# A nanobody against a T9SS type B sorting domain, change by change

The starting design was a 120-residue nanobody that sat across a loop and the neighbouring strands of its target, a T9SS type B sorting domain-containing protein from Flavobacteriaceae.

Starting design: QVQLQESGGGLVQAGGSLRLSCAASGSTSSIDYQGWYRQAPGKEREFVAGIRRSGSTGYADSVKGRFTISRDNDTVYLQMNSLKPEDTAVYYCAALAERLYRRGSYELYWGQGTQVTVSS

Target: MVVEDENGCTAEAQINMEFIDIEIPNFFTPNDDGDNDTWVPENLEGFPRARVEVFDRYGRIITQFGHKGEWDGTYNGSLLPTGDYWYTITLDGGRQFVGNVTLYR

Co-folded model of the target and the binder:
Amino acid sequence: MVVEDENGCTAEAQINMEFIDIEIPNFFTPNDDGDNDTWVPENLEGFPRARVEVFDRYGRIITQFGHKGEWDGTYNGSLLPTGDYWYTITLDGGRQFVGNVTLYR
Amino acid sequence: QVQLQESGGGLVQAGGSLRLSCAASGSTSSIDYQGWYRQAPGKEREFVAGIRRSGSTGYADSVKGRFTISRDNDTVYLQMNSLKPEDTAVYYCAALAERLYRRGSYELYWGQGTQVTVSS
């Protein structure tokens, strides 16, 4: 009895994960006020093989993280200035997103 | 659409020089950034040098003073002097271009790569 219900629940969980996609914020405010203090695509944790890279205006790699990571607006422990940064997000199946994110201080 | 073609790689003795070229073709007026990255076997790809549309440049700490990025029209160059064995890698050219019909939407293009091998 209970085992059959678990099978149905398992199927529903898999379907829900397939329909939830990432949402990519275009800014954040890492000022330790509890709001928008880090940058991370929403729902990224649903993509275990995701790779995210953030670059400065010269193409220097600022941070790299997987599906459980985020960026707090630092580089090697140093606060980065207000400005535009660009990112790539690579998901399974060759889907790639490239865009800008603005850091406000 | 942008296409990138690298050239100028090869085998060189430590202390020697090479000049890499990256020719861009296609919709090159939309390119906001071009750069060089490298990847050695078993390592992550790493930044080497970049140049913006404005001409502003940036370098990885490991290559400052030895490498120079420059641009002439649609071709970007990487002059590599005082080469070391740890510079051995496949070098990739990249270009960041804004899509023509979607402002704020970008595409990142890569070349096929050119091998640089520095022997001791």
């Amino acid at each position: 009895m209970v085992v059959e219900d678990e099978n149905g629940c398992t199927a529903e969980a898999q379907i829900n994960m397939e329909f939830i996609d990432i949402e990519i914020p275009n800014f954040f405010t890492p000022n330790d006020d509890g709001d928008n203090d880090t940058w991370v695509p929403e729902n990224l944790e649903g993509f275990p093989r995701a790779r995210v890279e953030v670059f400065d205006r010269y193409g220097r790699i600022i941070t790299q993280f997987g599906h459980k990571g985020e960026w707090d607006g630092t580089y090697n422990g140093s606060l980065l200035p207000t400005g535009d940064y660009w990112y790539t997000i690579t998901l399974d199946g060759g889907r790639q997103f490239v865009g800008n994110v603005t850091l406000y201080r | 659409q942008v296409q990138l073609q690298e050239s100028g790689g090869g085998l060189v003795q430590a202390g020697g020089s090479l000049r890499l070229s990256c020719a861009a073709s296609g919709s090159t007026s939309s390119i906001d950034y071009q750069g060089w990255y490298r990847q050695a076997p078993g390592k992550e790809r790493e930044f080497v040098a970049g140049i913006r549309r404005s001409g502003s440049t940036g370098y990885a700490d490991s290559v400052k003073g030895r490498f120079t990025i420059s641009r002439d029209n649609d071709t970007v160059y990487l002059q590599m002097n005082s080469l070391k064995p740890e510079d051995t890698a496949v070098y990739y050219c990249a270009a960041l271009a804004e899509r023509l019909y979607r402002r704020g939407s970008y595409e990142l293009y890569w070349g096929q790569g050119t091998q640089v091998t520095v022997s001791s």

Numbering is sequential along each chain rather than by an antibody scheme, and residues are the binder's unless marked as the target's. The structures and the effect of each change were inferred by computation, not measured.

Tyr33 of CDR1, Arg52, Ser56 and Tyr59 of CDR2, and framework residues Tyr37 and Phe47 gathered around the target loop running from Arg57 to Ile61. On the strands, Leu96, Tyr106 and Leu108 of CDR3 covered target Trp86 and Val98, while framework Arg45 formed a salt bridge with target Glu53. This design was the first baseline, the running best against which each variant was compared.

## p.Asp32Glu

Predicted binding strength for p.Asp32Glu was far lower than for the baseline. Asp32, in CDR1, had no persistent target contact, yet lengthening it by a methylene left the binder without a reliable placement. The contacts do not explain the loss.

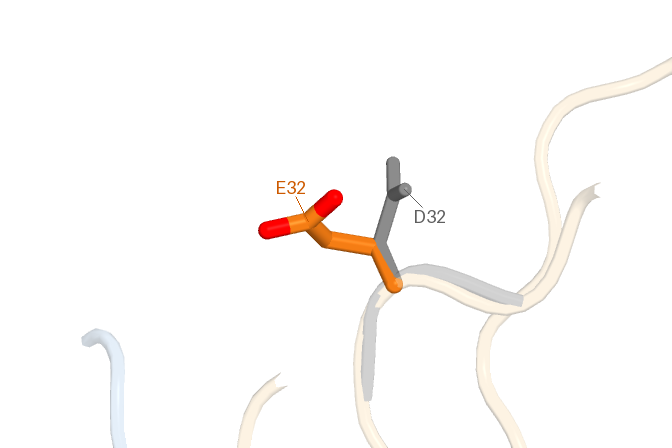
The p.Asp32Glu change on the baseline pose, with the old side chain gray, the new one orange, and no target residue (otherwise blue) close enough to draw. Throughout, dashed lines are the polar contacts of just the one model drawn; the text follows the consensus of the predictions, so the two can differ.

## p.Gly58Met

When p.Gly58Met was introduced, modelled binding declined sharply. Gly58 in CDR2 had only grazed target Tyr58, and with methionine no convincing complex emerged. There was probably too little room for a long side chain so near the target loop.

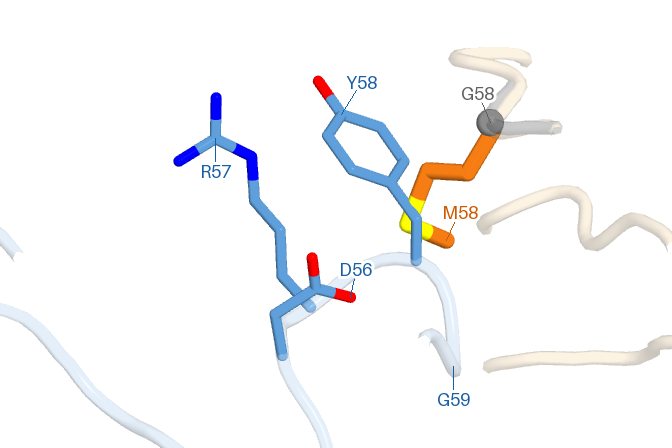
The p.Gly58Met change on the baseline pose, beside target Asp56, Arg57, Tyr58 and Gly59.

## p.Tyr33Trp, p.Ser56His, p.Tyr106Phe and p.Leu108Ser

With p.Tyr33Trp, p.Ser56His, p.Tyr106Phe and p.Leu108Ser together, predicted engagement of the target waned greatly. Tyr33 had hydrogen-bonded to the backbone of target Tyr58, and Ser56 had rested against that same residue. Tyr106 had covered target Val98, and Leu108 both target Trp86 and Val98. The variant could not be placed with confidence. Extra bulk at the loop or lost hydrophobic cover on the strands could have been responsible.

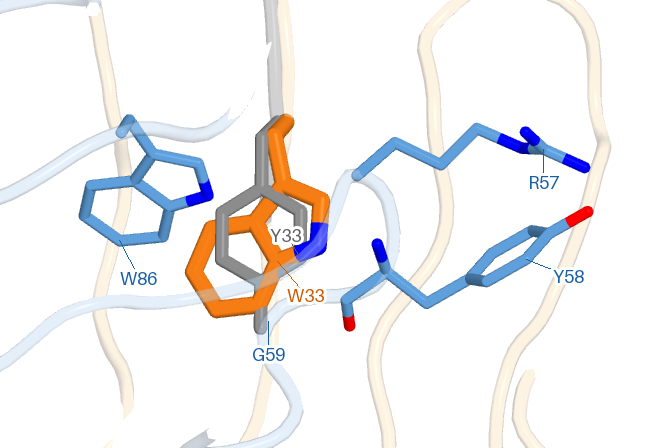
The p.Tyr33Trp change on the baseline pose, with target Arg57, Tyr58, Gly59 and Trp86.

## p.Tyr106Gln

The binder with p.Tyr106Gln was a stronger predicted hit and became the baseline. Glutamine lay against target Val98, as tyrosine had. Nearby, Leu108 gained packing with target Thr88 and a backbone hydrogen bond to target Gln96, while Arg52 lost its packing against target Arg57. The slimmer side chain may have let CDR3 settle more comfortably on the strands.

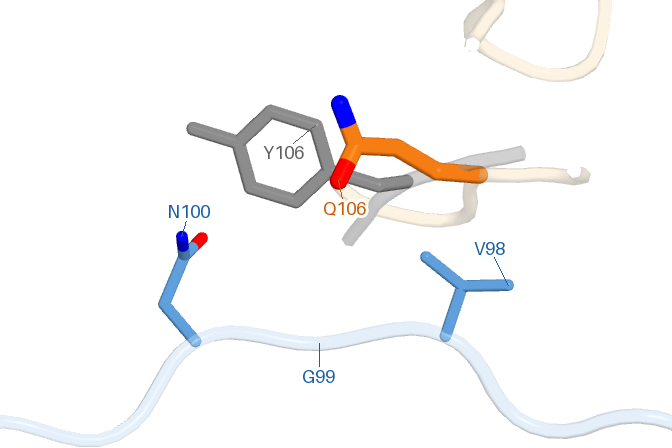
The p.Tyr106Gln change, with target Val98, Gly99 and Asn100.

## p.Ser56Ile

For the binder carrying p.Ser56Ile, computed association was heavily disfavored relative to the baseline. Ser56 had by then made only light contact with target Tyr58, and isoleucine left the binding mode unresolved. A branched hydrocarbon may have been too bulky for this part of CDR2.

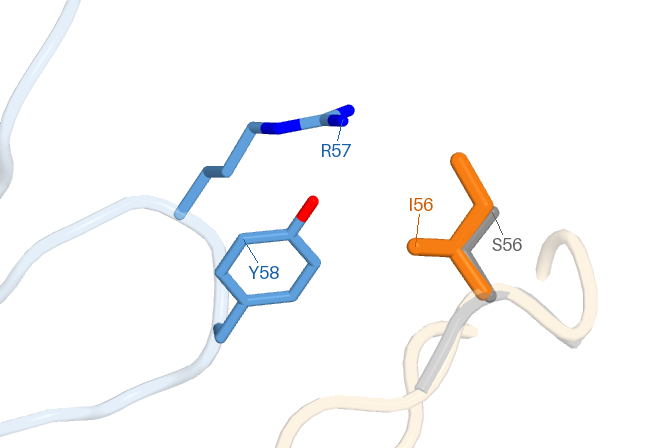
The p.Ser56Ile change, with target Arg57 and Tyr58.

## p.Arg52Lys, p.Thr57Val, p.Tyr59Leu and p.Leu96Tyr

Combining p.Arg52Lys, p.Thr57Val, p.Tyr59Leu and p.Leu96Tyr gave an expected binding strength far below the baseline's. Arg52 had hydrogen-bonded to the backbone of target Arg57, Thr57 had brushed target Tyr58, and the Tyr59 backbone had bonded to target Arg60. In CDR3, Leu96 had nestled against target Trp86 and Val98. No dependable arrangement remained, and this variant alone could not show which change was to blame.

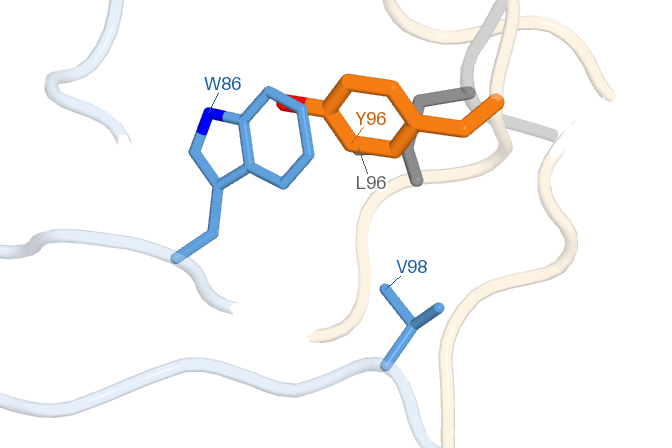
The p.Leu96Tyr change on the baseline pose, with target Trp86 and Val98.

## p.Tyr59Gln

When p.Tyr59Gln was introduced, predicted binding held about steady, and the baseline stayed as it was. Residue 59 bonded to target Arg60 through its backbone both before and after, which probably explains why the ring was dispensable. Leu108 lost its backbone hydrogen bond to target Gln96 at no evident cost.

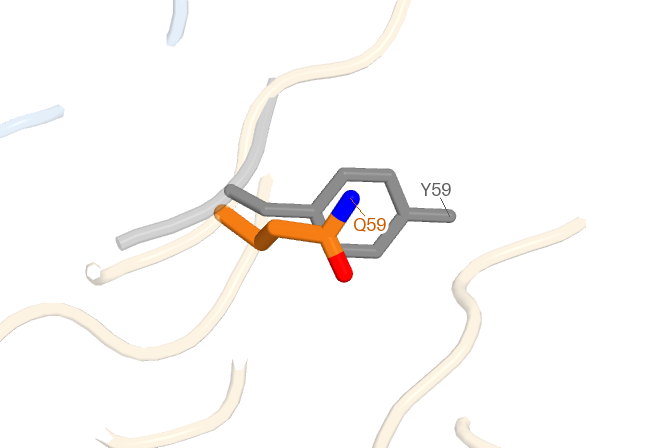
The p.Tyr59Gln change, with no target residue near enough to show.

## p.Tyr59Gln, p.Glu98Asp, p.Ser105Thr and p.Gln106Leu

With p.Tyr59Gln, p.Glu98Asp, p.Ser105Thr and p.Gln106Leu, modelled engagement intensified, and all four changes entered the baseline. Gln59 kept the backbone bond to target Arg60. In CDR3, residue 98 still had no lasting contact, Thr105 now just reached target Val98, and Leu106 spread across target Gly99 as well as Val98.

Elsewhere, Arg52 gained packing with target Tyr58, Leu108 traded target Thr88 for Val98, and Tyr37 lost packing with target Phe55 and Ile61. Leucine is a natural partner for a valine surface, so it plausibly contributed, but its effect was not isolated.

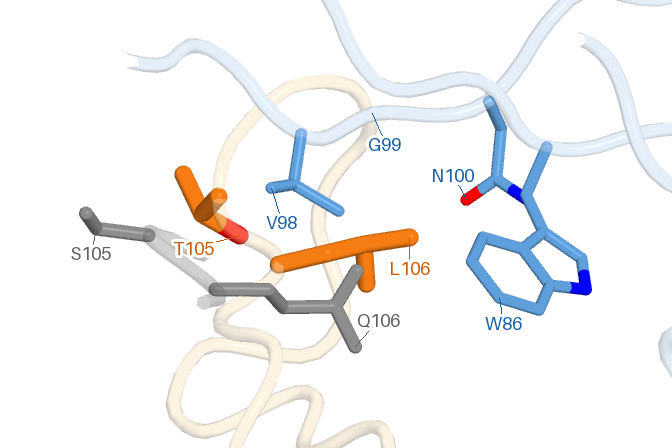
The p.Gln106Leu and p.Ser105Thr changes, with target Trp86, Val98, Gly99 and Asn100.

## p.Arg52Lys

The binder with p.Arg52Lys alone was predicted to be a much weaker hit than the baseline. Arg52 had lain against target Arg57 and Tyr58 and hydrogen-bonded to the backbone of the former, despite their like charges. Lysine kept the charge but gave no trustworthy complex, suggesting that the flat guanidinium group mattered for its shape and hydrogen bonding.

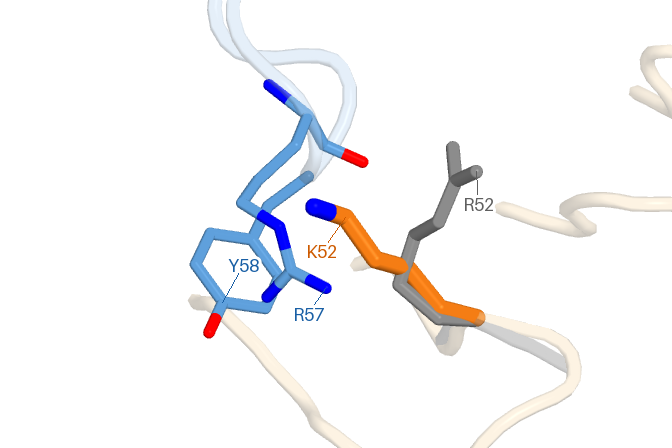
The p.Arg52Lys change on the baseline pose, with target Arg57 and Tyr58.

## p.Ser56His

For the binder carrying p.Ser56His, predicted association was strongly disfavored. Ser56 had sat against target Tyr58, and with histidine the binder's position became uncertain. Since a polar ring fared poorly just as isoleucine had, size seemed a likelier problem than hydrophobicity.

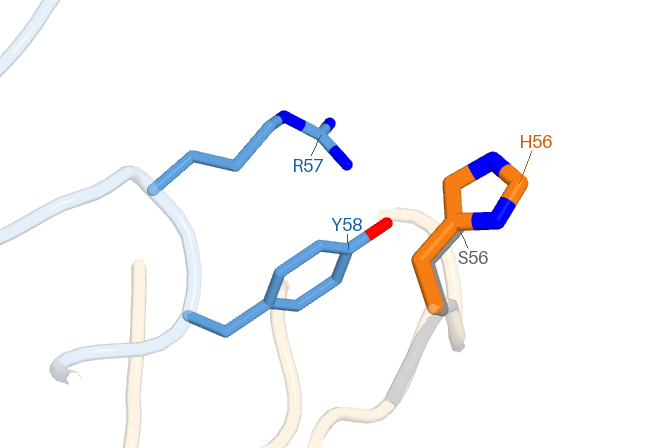
The p.Ser56His change on the baseline pose, with target Arg57 and Tyr58.

## p.Ser54Asp

Computed binding strength for p.Ser54Asp was higher than for the baseline, and the change was carried forward. Ser54 in CDR2 had no consistent partner, whereas aspartate formed a salt bridge with target Arg57. Ser56 also gained a hydrogen bond to that arginine. The carboxylate may have both steadied the target side chain and offset its repulsion from binder Arg52.

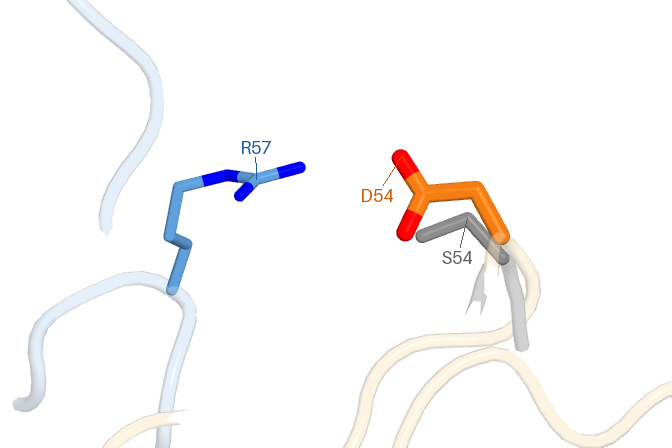
The p.Ser54Asp change, with target Arg57.

## p.Leu96Phe, p.Gly104Pro, p.Leu106Met and p.Leu108Phe

When p.Leu96Phe, p.Gly104Pro, p.Leu106Met and p.Leu108Phe were introduced into CDR3, predicted binding declined steeply. Phe96 reached beyond target Trp86 to target Phe55, Thr88 and Val98, and Phe108 exchanged target Trp86 for Thr88. Met106 added target Trp86 but lacked the main-chain hydrogen bond that Leu106 made with target Val98 in the baseline. Gly104 had skimmed target Tyr87 and Val98 through Asn100, whereas proline brushed only the valine.

Tyr37 regained target Phe55, but Ser56 and Gln59 lost their hydrogen bonds to the target loop. Larger side chains or a stiffer backbone may have shifted the binder, buying hydrophobic contact at the expense of polar fit.

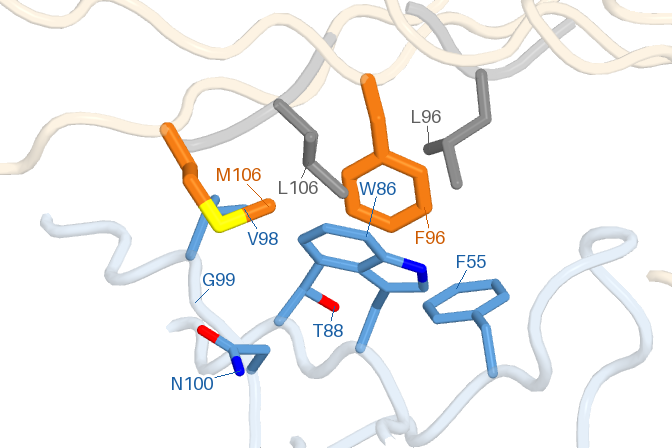
The p.Leu106Met and p.Leu96Phe changes, with target Phe55, Trp86, Thr88, Val98, Gly99 and Asn100.

## p.Tyr33Gly

Modelled engagement by the p.Tyr33Gly variant fell far below that of the baseline. Tyr33 had spanned target Tyr58, Gly59 and Trp86 while hydrogen-bonding to the loop backbone. Without its side chain no credible placement was found, probably because the ring had tied the loop and strand regions of the interface together.

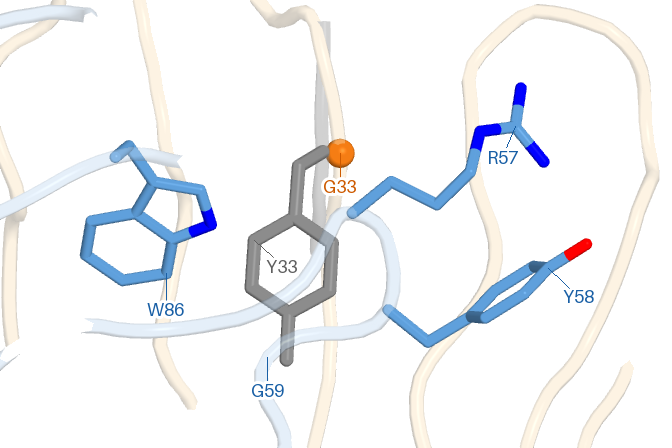
The p.Tyr33Gly change on the baseline pose, with target Arg57, Tyr58, Gly59 and Trp86.

## p.Gln59Leu

The binder with p.Gln59Leu was predicted to be a comparable hit to the baseline, which retained glutamine. The backbone hydrogen bond to target Arg60 survived again. Tyrosine, glutamine and leucine thus seemed interchangeable here, as one would expect of a main-chain contact.

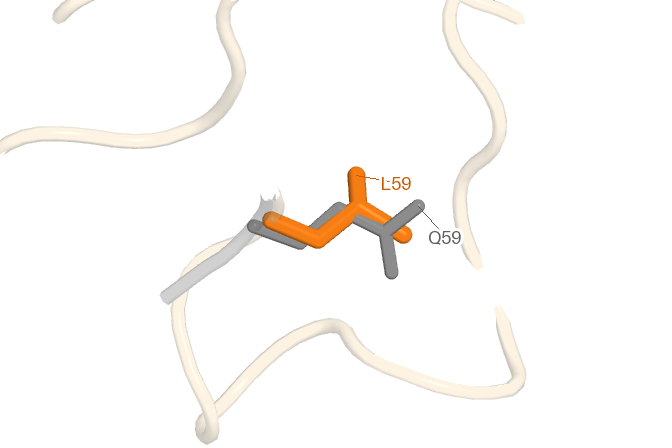
The p.Gln59Leu change, with no target residue within drawing range.

## p.Leu100Pro

For the binder carrying p.Leu100Pro, computed association was on par with the baseline, and the change was not kept. Neither residue made sustained contact with the target, and this stretch of CDR3 apparently accommodated proline's restricted backbone.

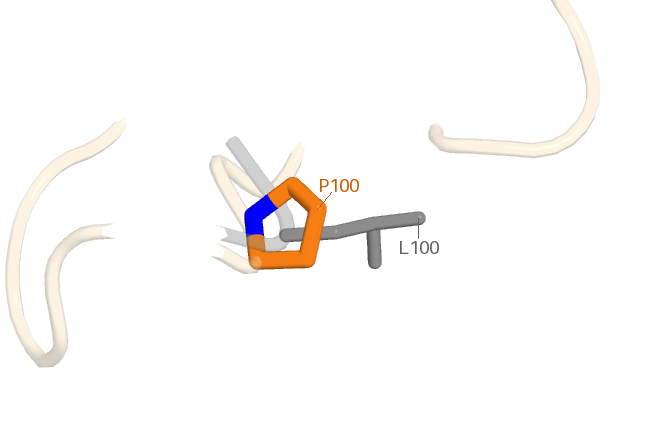
The p.Leu100Pro change, with no target residue close enough to appear.

## p.Tyr33Lys, p.Arg52Leu, p.Leu106Tyr and p.Glu107Asn

With p.Tyr33Lys, p.Arg52Leu, p.Leu106Tyr and p.Glu107Asn, predicted binding strength was lower than for the baseline. Lys33 kept target Trp86 but exchanged target Tyr58 and Gly59 for Arg57, and Leu52 still lay against target Arg57 and Tyr58. Neither preserved its predecessor's hydrogen bond to the loop backbone. Ser56 also lost its bond to target Arg57, and Leu108 its packing with target Trp86.

Tyr106 kept the leucine's contacts and added target Asn100, to which Gly104 gained a main-chain hydrogen bond. Residue 107 remained without a regular partner. The gains along the strand apparently could not repay the losses at the loop.

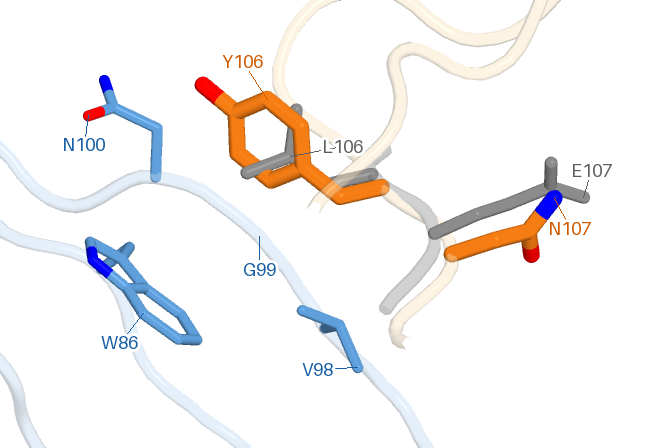
The p.Leu106Tyr and p.Glu107Asn changes, with target Trp86, Val98, Gly99 and Asn100.

## p.Tyr33Lys, p.Gly50Leu, p.Arg52Lys and p.Leu106Tyr

When p.Tyr33Lys, p.Gly50Leu, p.Arg52Lys and p.Leu106Tyr were introduced, expected binding dropped severely. Tyr33 and Arg52 had bonded to the target loop's backbone, Gly50 in CDR2 had lightly touched target Tyr58, and Leu106 had paired with target Val98. No well-defined complex remained. Leucine at 50 may have crowded the loop, but p.Arg52Lys had already caused a large loss by itself.

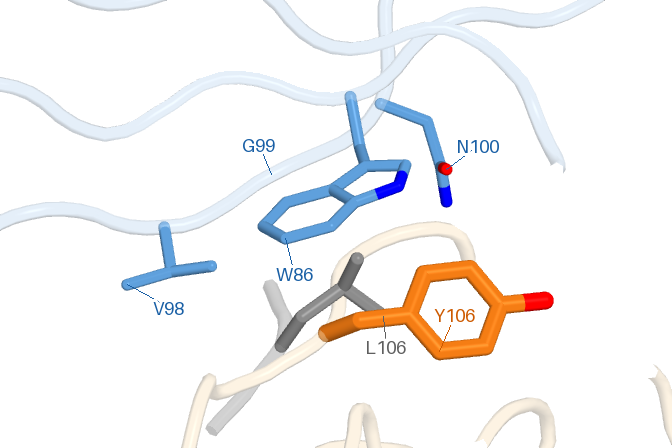
The p.Leu106Tyr change on the baseline pose, with target Trp86, Val98, Gly99 and Asn100.

## p.Arg52Met

Predicted engagement by the p.Arg52Met variant waned drastically. Methionine removed the like charge beside target Arg57, but its side chain could not donate arginine's hydrogen bond to that residue's backbone, and the binder found no reliable orientation. Together with the lysine variant, this suggested that neither charge nor length alone could stand in for arginine.

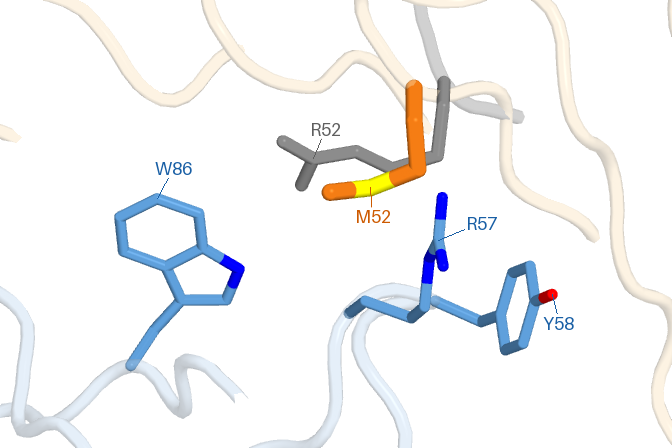
The p.Arg52Met change, with target Arg57, Tyr58 and Trp86.

## The final design and what the target wants

The best design was the baseline established by p.Ser54Asp, and it was predicted to bind far better than the start. Its net changes were p.Ser54Asp, p.Tyr59Gln, p.Glu98Asp, p.Ser105Thr and p.Tyr106Leu, and its interface was modelled with confidence.

Final design: QVQLQESGGGLVQAGGSLRLSCAASGSTSSIDYQGWYRQAPGKEREFVAGIRRDGSTGQADSVKGRFTISRDNDTVYLQMNSLKPEDTAVYYCAALADRLYRRGTLELYWGQGTQVTVSS

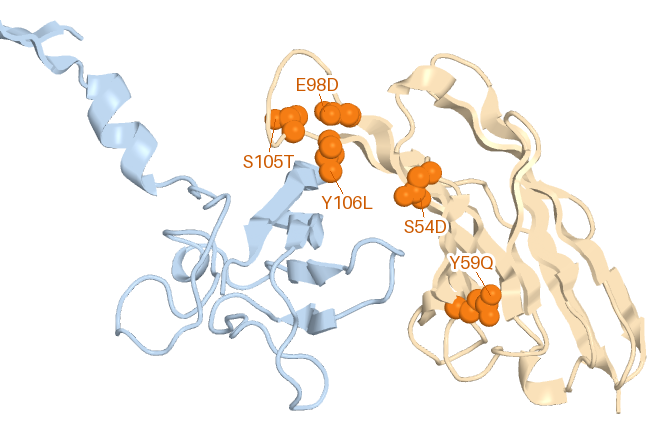
The whole final complex, with the target pale blue, the binder pale orange, and side chains that differ from the start as orange spheres.

At the target loop, the predictions favored Tyr33 and Arg52, which combined packing with hydrogen bonds to the target backbone. They also favored an acid at 54 to meet target Arg57, a small serine at 56 and glycine at 58. Position 59 worked through its backbone and accepted varied side chains. The framework contacts were never varied: Tyr37 and Phe47 lay against the loop, while Glu44 and Arg45 formed salt bridges with target Arg51 and Glu53, respectively.

Over target Trp86, Val98 and Gly99, the favored design used leucines at 96, 106 and 108, with main-chain pairing at 106, although the evidence there came mostly from combined changes. The predictions argued against replacing Tyr33 or Arg52, lengthening Asp32, enlarging residues 56 or 58, or adding bulk and rigidity to the contact face of CDR3 all at once.